# An antibody Fv against the lipoprotein VirB7

The target, the putative type IV secretion lipoprotein VirB7 from Xanthomonadaceae: MKKILMAATAAVLLSACAAGPGNADVEDALGRYVEEAGGADPVFEDLEVGKCEEASPGYACSVTGKLTVAMGRRTQTDDLVGTFVFDEVDGHWRVVGQR

The starting antibody Fv: VH: EVQLQQSGPELVKPGASVKMSCKASGYTFEWYYDHWVKQKPGQGLEWIGFINTFFGIRKYNEKFKGKATLTSDKSSSTAYMELSSLTSKDSAVYYCARAIADDDDSWYWGQGTTLTVSS VL: DVLMTQTPLSLPVSLGDQASISCRSSQSLDSDDPYNSLEWYLQKPGQSPKLLIYKDSIRFSGVPDRFSGSGSGTDFTLKISRVEAEDLGVYYCFQEGDDTITFGGGTKLEIK

Structure prediction before any mutation:
Amino acid sequence: MKKILMAATAAVLLSACAAGPGNADVEDALGRYVEEAGGADPVFEDLEVGKCEEASPGYACSVTGKLTVAMGRRTQTDDLVGTFVFDEVDGHWRVVGQR
Amino acid sequence: EVQLQQSGPELVKPGASVKMSCKASGYTFEWYYDHWVKQKPGQGLEWIGFINTFFGIRKYNEKFKGKATLTSDKSSSTAYMELSSLTSKDSAVYYCARAIADDDDSWYWGQGTTLTVSS
Amino acid sequence: DVLMTQTPLSLPVSLGDQASISCRSSQSLDSDDPYNSLEWYLQKPGQSPKLLIYKDSIRFSGVPDRFSGSGSGTDFTLKISRVEAEDLGVYYCFQEGDDTITFGGGTKLEIK
Repeated sequence: MKKILMAATAAVLLSACAAGPGNADVEDALGRYVEEAGGADPVFEDLEVGKCEEASPGYACSVTGKLTVAMGRRTQTDDLVGTFVFDEVDGHWRVVGQR
Repeated sequence: EVQLQQSGPELVKPGASVKMSCKASGYTFEWYYDHWVKQKPGQGLEWIGFINTFFGIRKYNEKFKGKATLTSDKSSSTAYMELSSLTSKDSAVYYCARAIADDDDSWYWGQGTTLTVSS
Repeated sequence: DVLMTQTPLSLPVSLGDQASISCRSSQSLDSDDPYNSLEWYLQKPGQSPKLLIYKDSIRFSGVPDRFSGSGSGTDFTLKISRVEAEDLGVYYCFQEGDDTITFGGGTKLEIK
């Protein structure tokens, strides 16, 4: 009785509220996005993904955090604040836009 | 190799604005930090600020906030600096320099743009 | 802001002399920040600055071994064991922090 009710509640929550990328998916997609642009060895700290809204295509999510990129013999750390559009392609989340 | 070509010398009147450019060749990626540096004749180097062209991240030396505006065009690998409300104190050589993620690890410097503000 | 103080401002030498240039920072440069500690640049007349030394003491590619950097924390030294004519110009120490970049005031190496 309790397990059936909990399973139904979980399924409803997953189907209704879990659309869009999670923090790990966002980190992976942003890391690839930076690497494709020529930023070496991106490292994210304090990454926070805000509420995602549906876009056409994908999801527009606000993102904050710190980004460190290797710059040859040194590194550069910047505050990352932006809205990015993420789309799932072939089972992987990718950045497809930047607002 | 990486080469930076800056726009030619400028002679302008006080109160005007000027926009100078810095174009890279020998580098095809969009991730770089374009720094701008001021040097008055016979004086030292003064950092103005940088732009990361990929995310449009900008940082300015406090002395140059409101004076300098940094912009870029990712597709042409060109960075721009606009200086506003010019006075004779703005007469200087202005360098662009790029920090990129490569093994050589130096800033790559342009040749400088000479700005003369004269009434 | 990190203040970089170079001494001397002018260093007259004869060719073949040893030269020594000091740079002092207002904050330690070997903190837990992943940035390099200190760099040295030479600017020859009419040219842009060129890197000589990075990470306090490592010579950049092509820099002669008569140049050496030393020091840590707040106190750094550039030495030239035997000054040559091509070494004349203005030397700058340089640091890059998270939010700011600071050059020292420069040391002009010139003939007596």

On the target, a helix bearing Tyr33, Val34 and Ala37 joins strand residues Leu67, Val69, Leu80 and Phe84 in a largely nonpolar surface, initially met by heavy-chain Trp31, Phe54 and Phe55. Nearby, a target hairpin presents Met71, Arg73, Arg74, Gln76 and Asp78. Numbering is sequential along each chain and follows no antibody scheme. All structures and outcomes here are computed, with no experimental check. Each step modifies the baseline, the best design up to that point.

Step 1. With heavy-chain Tyr33His + Phe55Leu, the binder is predicted to bind the target less avidly. In CDR-H2, Phe55 lies against target Tyr33, Val34, Leu67, Leu80, Phe84 and Gln98, whereas leucine only grazes this patch. In CDR-H1, histidine keeps the hydrogen bond to target Asp78 but no longer rests against it. The loss of nonpolar contact is a plausible cause, and both substitutions are discarded.

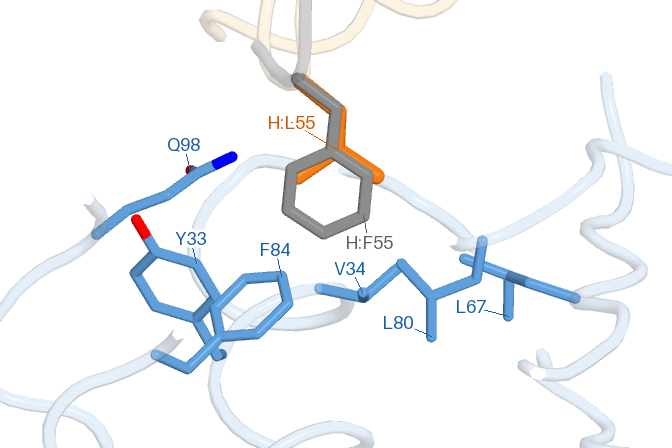
Heavy-chain Phe55Leu beside target Tyr33, Leu67, Leu80 and Phe84, with the old side chain gray, the new one orange and the target's residues blue. Only one of the repeated predictions is pictured each time, with dashes for its possible hydrogen bonds; only those that persist from model to model count as bonds in the text.

Step 2. Heavy-chain Trp31Pro + light-chain Pro34Ser is predicted to be a major setback. The complex cannot be modelled reliably, so only the old contacts offer clues. Heavy-chain Trp31 covers target Val34, Ala37, Gly38, Gly39, Leu67 and Val69 and forms a backbone hydrogen bond with Ala37. Proline lacks both the aromatic surface and a backbone NH, which probably matters more than the change at light-chain Pro34, a residue that merely brushes target Thr75.

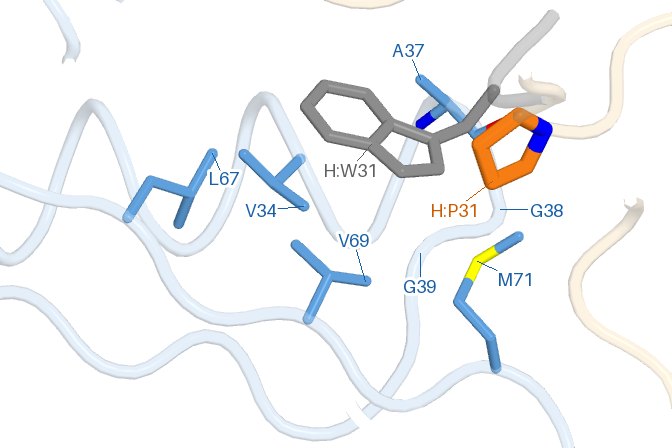
Heavy-chain Trp31Pro with target Val34, Ala37, Leu67 and Val69.

Step 3. Heavy-chain Trp31Phe + Phe54Leu + light-chain Ser37Leu makes the Fv a tighter predicted binder than the baseline. Heavy-chain Phe31 retains target Val34, Ala37, Gly39 and Val69, along with the backbone bond, so a smaller ring appears sufficient. Heavy-chain Leu54 adds target Val34 to its contacts with Tyr33 and Ala37, and the neighboring Phe55 gains a backbone hydrogen bond to target Gln98. Light-chain 37 makes no lasting contact in either form. The substitutions share the credit and become the baseline.

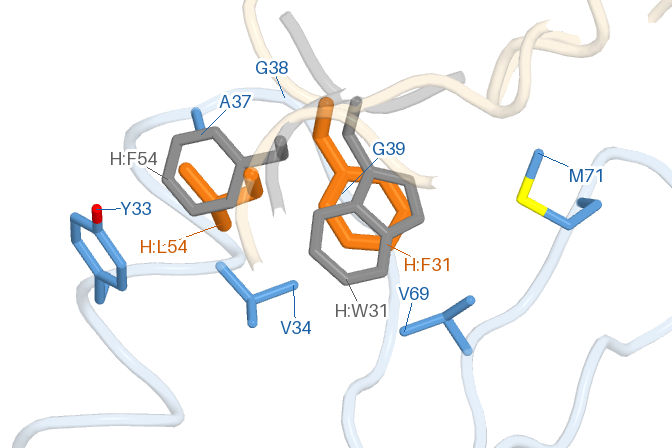
Heavy-chain Trp31Phe + Phe54Leu with target Tyr33, Val34, Ala37 and Val69.

Step 4. With heavy-chain Leu54Arg + Ala101Asn + light-chain Pro34Ser, the binder is expected to bind far less avidly. Heavy-chain Arg54 hydrogen-bonds to the backbone of target Tyr33 but gives up Val34. In CDR-H3, Asn101 trades alanine's contact with target Gly39 for a bond to the Gly38 backbone. Light-chain Ser34 stays clear of the target. The new bonds may not repay the cost of stripping water from these polar groups, and the baseline stands.

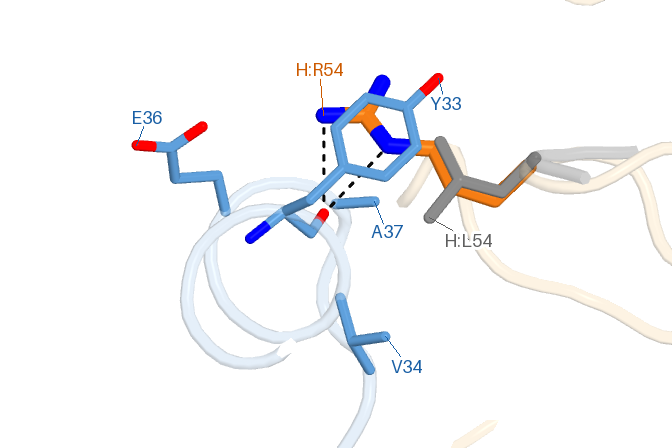
Heavy-chain Leu54Arg with target Tyr33, Val34, Glu36 and Ala37.

Step 5. Heavy-chain Phe31Ile + Phe55Trp is a large setback in the predictions. No dependable complex emerges. Both phenylalanines had occupied the nonpolar surface around target Val34. Branched isoleucine may fit poorly where a flat ring lay, and tryptophan may be too bulky beside target Leu67, Leu80 and Phe84. Either way, hydrophobicity alone seems insufficient.

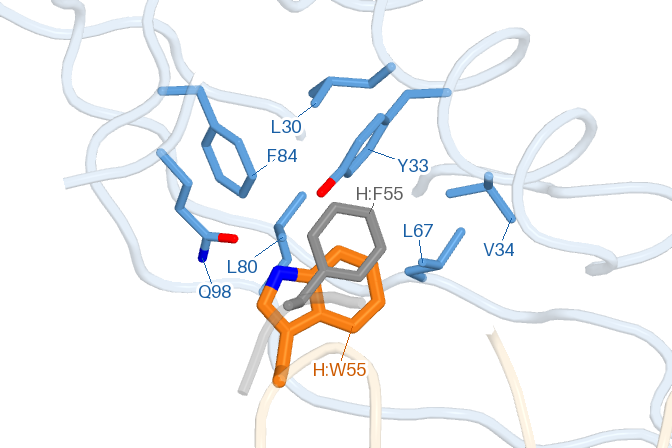
Heavy-chain Phe55Trp with target Tyr33, Val34, Leu67, Leu80 and Phe84.

Step 6. Heavy-chain Leu54Tyr + Asp102Glu + light-chain Tyr54Phe gives a much looser predicted binder. Heavy-chain Tyr54 keeps target Tyr33 and Ala37 but loses Val34, while Glu102 loses a faint contact with target Gly72. Light-chain Phe54, in the framework, lies against target Arg73 and Arg74 but lacks the hydroxyl that bonded to Arg73. These modest changes do not explain so large a decline or identify its source. None is kept.

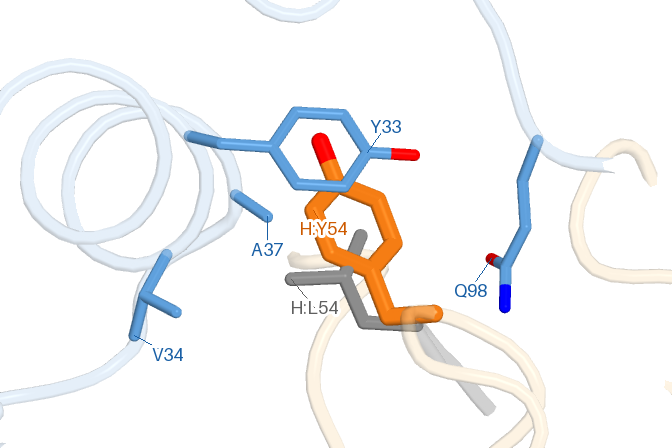
Heavy-chain Leu54Tyr with target Tyr33, Val34, Ala37 and Gln98.

Step 7. With heavy-chain Ala99Glu + light-chain Glu96Pro, the binder is predicted to bind more avidly. The salt bridge to target Arg74 passes from CDR-L3 to CDR-H3. Heavy-chain Glu99 supplies the charge and also rests against target Met71, which alanine scarcely reached, while light-chain Pro96 lies alongside Arg74. The arginine thus keeps a counterion and gains a nonpolar neighbor, which may explain the benefit. The pair joins the baseline.

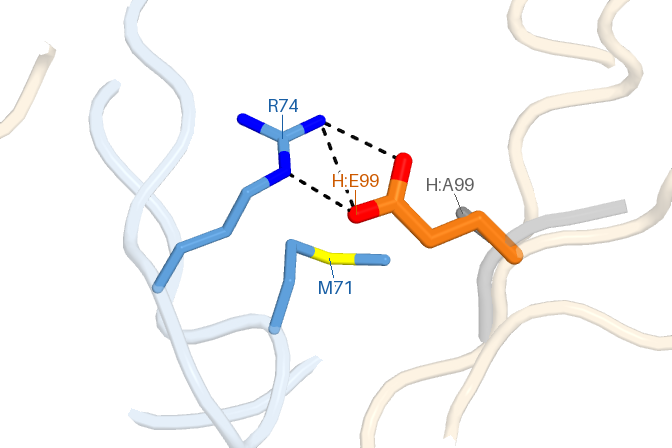
Heavy-chain Ala99Glu with target Met71 and Arg74.

Step 8. Heavy-chain Glu99Tyr + Ser106Tyr is expected to be a setback. Tyr99 still meets target Met71 but cannot form the salt bridge to Arg74, and Tyr106 loses serine's marginal contact with target Arg73. The bridge from light-chain Glu39 to target Arg73 also disappears. Poorer charge pairing at the hairpin is the likely explanation, and Glu99 stays.

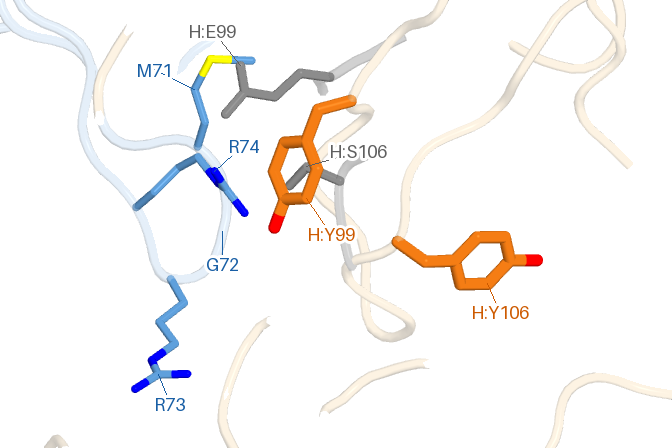
Heavy-chain Glu99Tyr + Ser106Tyr with target Met71, Gly72, Arg73 and Arg74.

Step 9. Heavy-chain Tyr33Gln + Phe50Met + Ala101Val makes the binder far looser in the predictions. Gln33 keeps target Met71 but loses Gln76 and the hydrogen bond to Asp78. Met50 also lets go of target Gln76, and Val101 touches target Met71 in place of Gly39. Heavy-chain Phe29 leaves the end of the target helix as well. Removing both rings beside the hairpin probably deprives it of support.

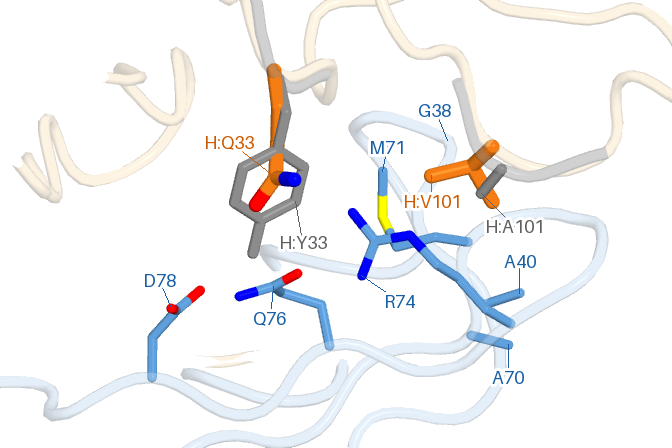
Heavy-chain Tyr33Gln + Ala101Val with target Gly38, Met71, Gln76 and Asp78.

Step 10. With heavy-chain Phe31Leu + Ile100Gln + Ser106Ile, predicted avidity for the target falls sharply. Leu31 preserves the backbone bond and contact with target Ala37 but no longer reaches Val34, Gly39 or Val69. Heavy-chain positions 100 and 106 only skim target Met71 and Arg73, respectively, both before and after. Suspicion therefore falls on the missing ring, and the baseline is unchanged.

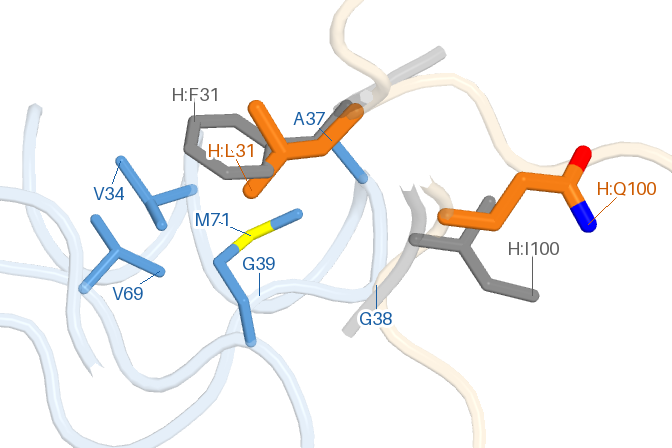
Heavy-chain Phe31Leu + Ile100Gln with target Val34, Ala37, Val69 and Met71.

Step 11. Heavy-chain Phe29Gly + Tyr33Asn + Ile100Leu is a predicted setback. In CDR-H1, Gly29 surrenders most of phenylalanine's contact with target Ala37 and Gly38. Asn33 keeps target Met71 and bonds to Gln76, but loses Asp78, presumably because it is too short. Leu100 remains peripheral. The smaller side chains seem to leave gaps, and the set is dropped.

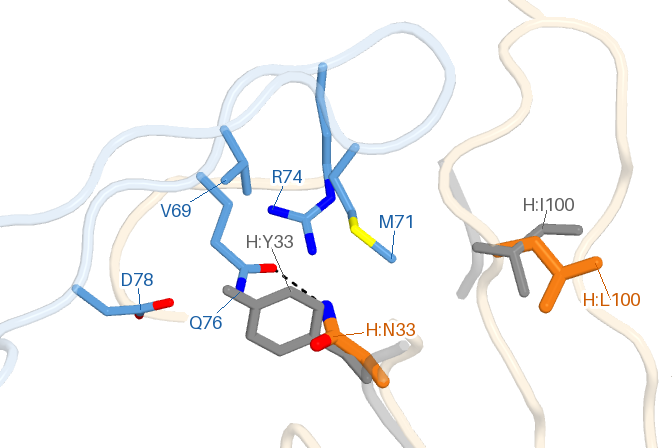
Heavy-chain Tyr33Asn + Ile100Leu with target Met71, Arg74, Gln76 and Asp78.

Step 12. Heavy-chain Asp105Asn + light-chain Tyr35Asp leaves the binder, as modelled, neither tighter nor looser. Heavy-chain 105 exchanges its salt bridge to target Arg73 for a backbone hydrogen bond. In CDR-L1, Asp35 meets target Arg74 and bonds to both the side chain and backbone of Thr75, which tyrosine only grazed. Gain and loss may cancel, or both may be minor. The baseline is retained.

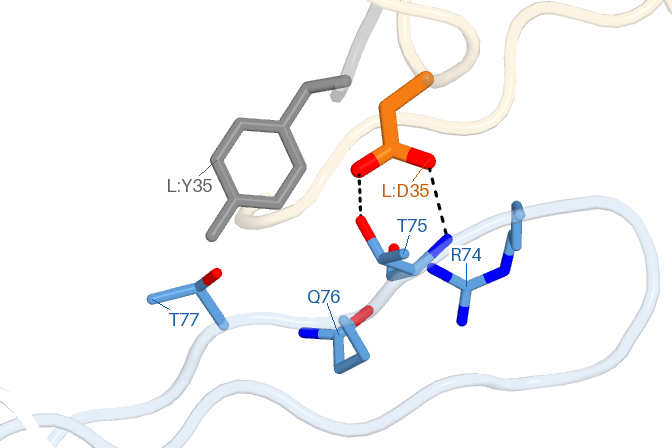
Light-chain Tyr35Asp with target Arg74, Thr75, Gln76 and Thr77.

Step 13. With heavy-chain Phe55Gly + light-chain Tyr35Leu + Leu37Glu, the binder is expected to bind much less avidly. Heavy-chain Gly55 abandons the whole nonpolar patch and only brushes target Asp78, while the adjacent Leu54 loses target Ala37. Light-chain Leu35 finds target Arg73, but Glu37 engages neither arginine. The vacated patch probably dominates.

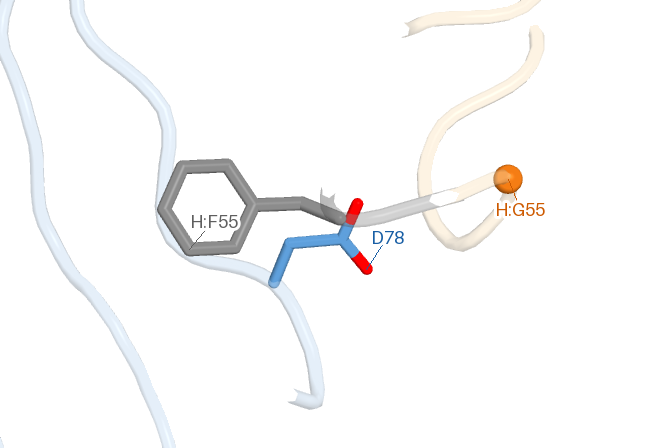
Heavy-chain Phe55Gly near target Asp78, with the old binder laid onto the new pose.

Step 14. Heavy-chain Phe31Lys + Glu99Phe + Trp107Gln is predicted to be a severe setback. The binder shifts, and none of the new side chains holds a steady contact. Lysine brings charge to a position that faced target Val34 and Val69, while phenylalanine removes the charge that paired with target Arg74. Trp107 had only skimmed target Arg73, so the other substitutions are the likelier causes.

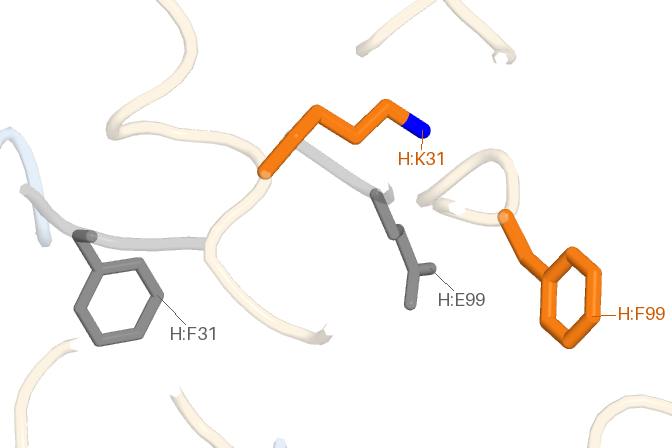
Heavy-chain Phe31Lys + Glu99Phe, with the old binder laid onto the new pose and no target residue close enough to draw.

Step 15. Light-chain Pro34Tyr + Tyr35Asn + Tyr54Asp gives a predicted binder about as tight as the baseline. Asp54 replaces ring contact with a salt bridge to target Arg73, but light-chain Glu39 loses its own bridge to that residue. Asn35 bonds to the backbone of target Arg73, and position 34 remains out of contact. The arginine appears simply to swap partners, and nothing is carried forward.

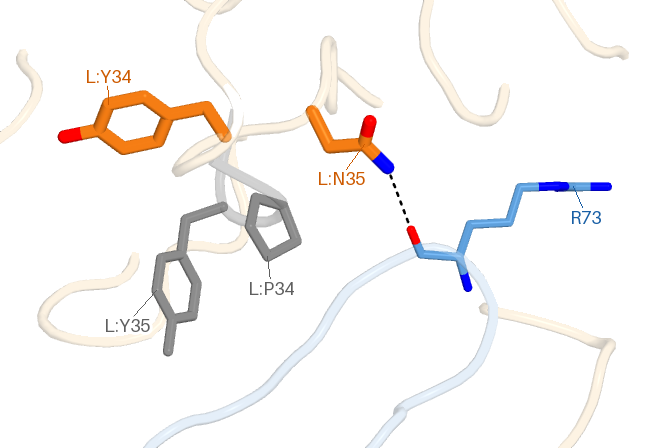
Light-chain Tyr35Asn + Pro34Tyr near target Arg73, with the old binder laid onto the new pose.

Step 16. With heavy-chain Phe31Leu + Lys59Met + Trp107Tyr, the binder is predicted to bind far less avidly. Leu31 moves to target Gly38 and Met71 as the binder shifts, and the CDR-H1 backbone bonds to target Ala37 are lost. In CDR-H2, Met59 cannot reproduce lysine's salt bridge to target Asp78 or its bond to the Thr77 backbone. Tyr107 gains a hydrogen bond to target Arg73, apparently too little to compensate.

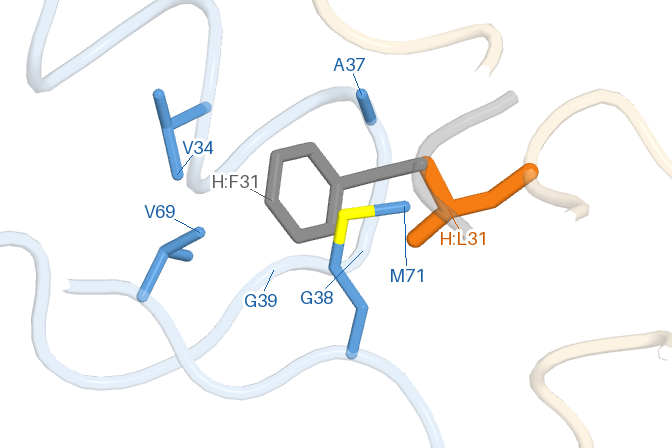
Heavy-chain Phe31Leu with target Val34, Ala37, Gly38, Val69 and Met71.

Step 17. Heavy-chain Glu30Asp + Phe55Asp + light-chain Leu37Arg is expected to be a major setback. Heavy-chain Asp30 keeps its backbone bond to target Ala37, and light-chain Arg37 makes no steady contact. Heavy-chain Asp55, however, only skirts target Asp79, Leu80, Val81 and Gln98, and nearby Leu54, Ile57 and Lys59 lose contacts too. A carboxylate is presumably costly to bury where the ring sat. Phe55 stays.

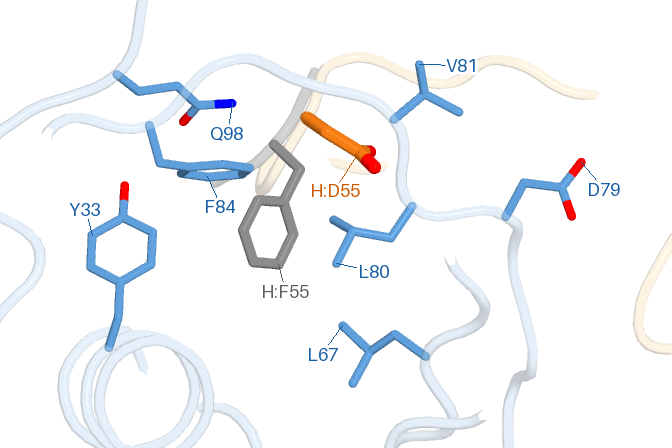
Heavy-chain Phe55Asp with target Tyr33, Leu67, Asp79, Leu80 and Phe84.

Step 18. Heavy-chain Leu54Tyr + Gly56Asp + Asp102Lys makes the Fv a tighter predicted binder. Tyr54 gives up target Val34 but keeps Tyr33 and Ala37, bonds to the Tyr33 backbone, and takes over the backbone bond to target Gln98 from heavy-chain Phe55. Asp56 makes no steady contact, Lys102 loses a backbone bond to target Gly72, and light-chain Asp98 now meets target Gln76. Since Leu54Tyr also appears in the unfavorable step 6, its value may depend on context, and the contacts do not settle the credit. The set is adopted.

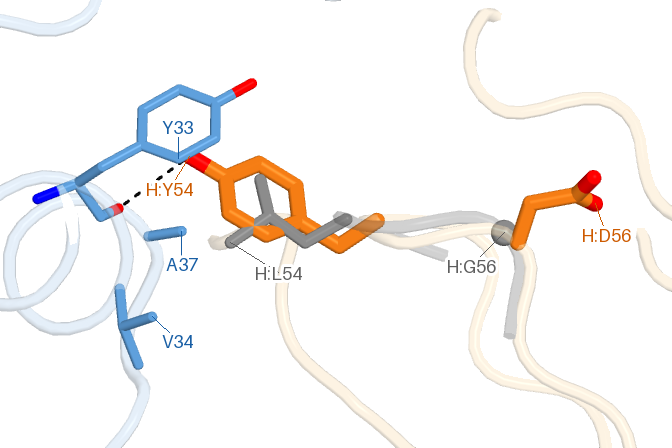
Heavy-chain Leu54Tyr + Gly56Asp with target Tyr33, Val34 and Ala37.

Step 18 yields the best design overall, with a confidently modelled interface and far better predicted binding than the start. It carries heavy-chain Trp31Phe + Phe54Tyr + Gly56Asp + Ala99Glu + Asp102Lys and light-chain Ser37Leu + Glu96Pro.

Its sequence: VH: EVQLQQSGPELVKPGASVKMSCKASGYTFEFYYDHWVKQKPGQGLEWIGFINTYFDIRKYNEKFKGKATLTSDKSSSTAYMELSSLTSKDSAVYYCAREIAKDDDSWYWGQGTTLTVSS VL: DVLMTQTPLSLPVSLGDQASISCRSSQSLDSDDPYNLLEWYLQKPGQSPKLLIYKDSIRFSGVPDRFSGSGSGTDFTLKISRVEAEDLGVYYCFQPGDDTITFGGGTKLEIK

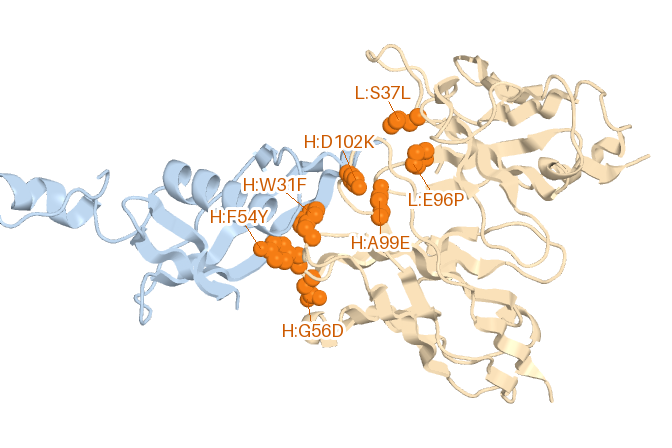
The whole final complex, with the target pale blue, the binder pale orange and the side chains that differ from the start as orange spheres.

The predictions favor aromatic rings on the target's nonpolar surface: phenylalanine (or the original tryptophan) at heavy-chain 31, over target Val34, Ala37 and Val69, and phenylalanine at heavy-chain 55, against target Tyr33, Leu67, Leu80 and Phe84. Heavy-chain 54 accommodates leucine or, with suitable partners, tyrosine, while the CDR-H1 backbone bonds to target Ala37.

At the hairpin, they favor heavy-chain Tyr33 and Lys59 for target Asp78, heavy-chain Phe50 beside target Gln76, and an acid at heavy-chain 99, paired with light-chain Pro96, for target Arg74. Light-chain 35 and 54 and heavy-chain 105 appear more tolerant, with target Arg73 accepting different partners.

Because the substitutions come in groups, individual roles remain inferences. Even so, the predictions consistently disfavor designs with a non-aromatic residue at heavy-chain 31, any tested replacement of heavy-chain Phe55, a shorter side chain at heavy-chain 33, or a ring in place of heavy-chain Glu99. New hydrogen bonds elsewhere do not make up for those losses.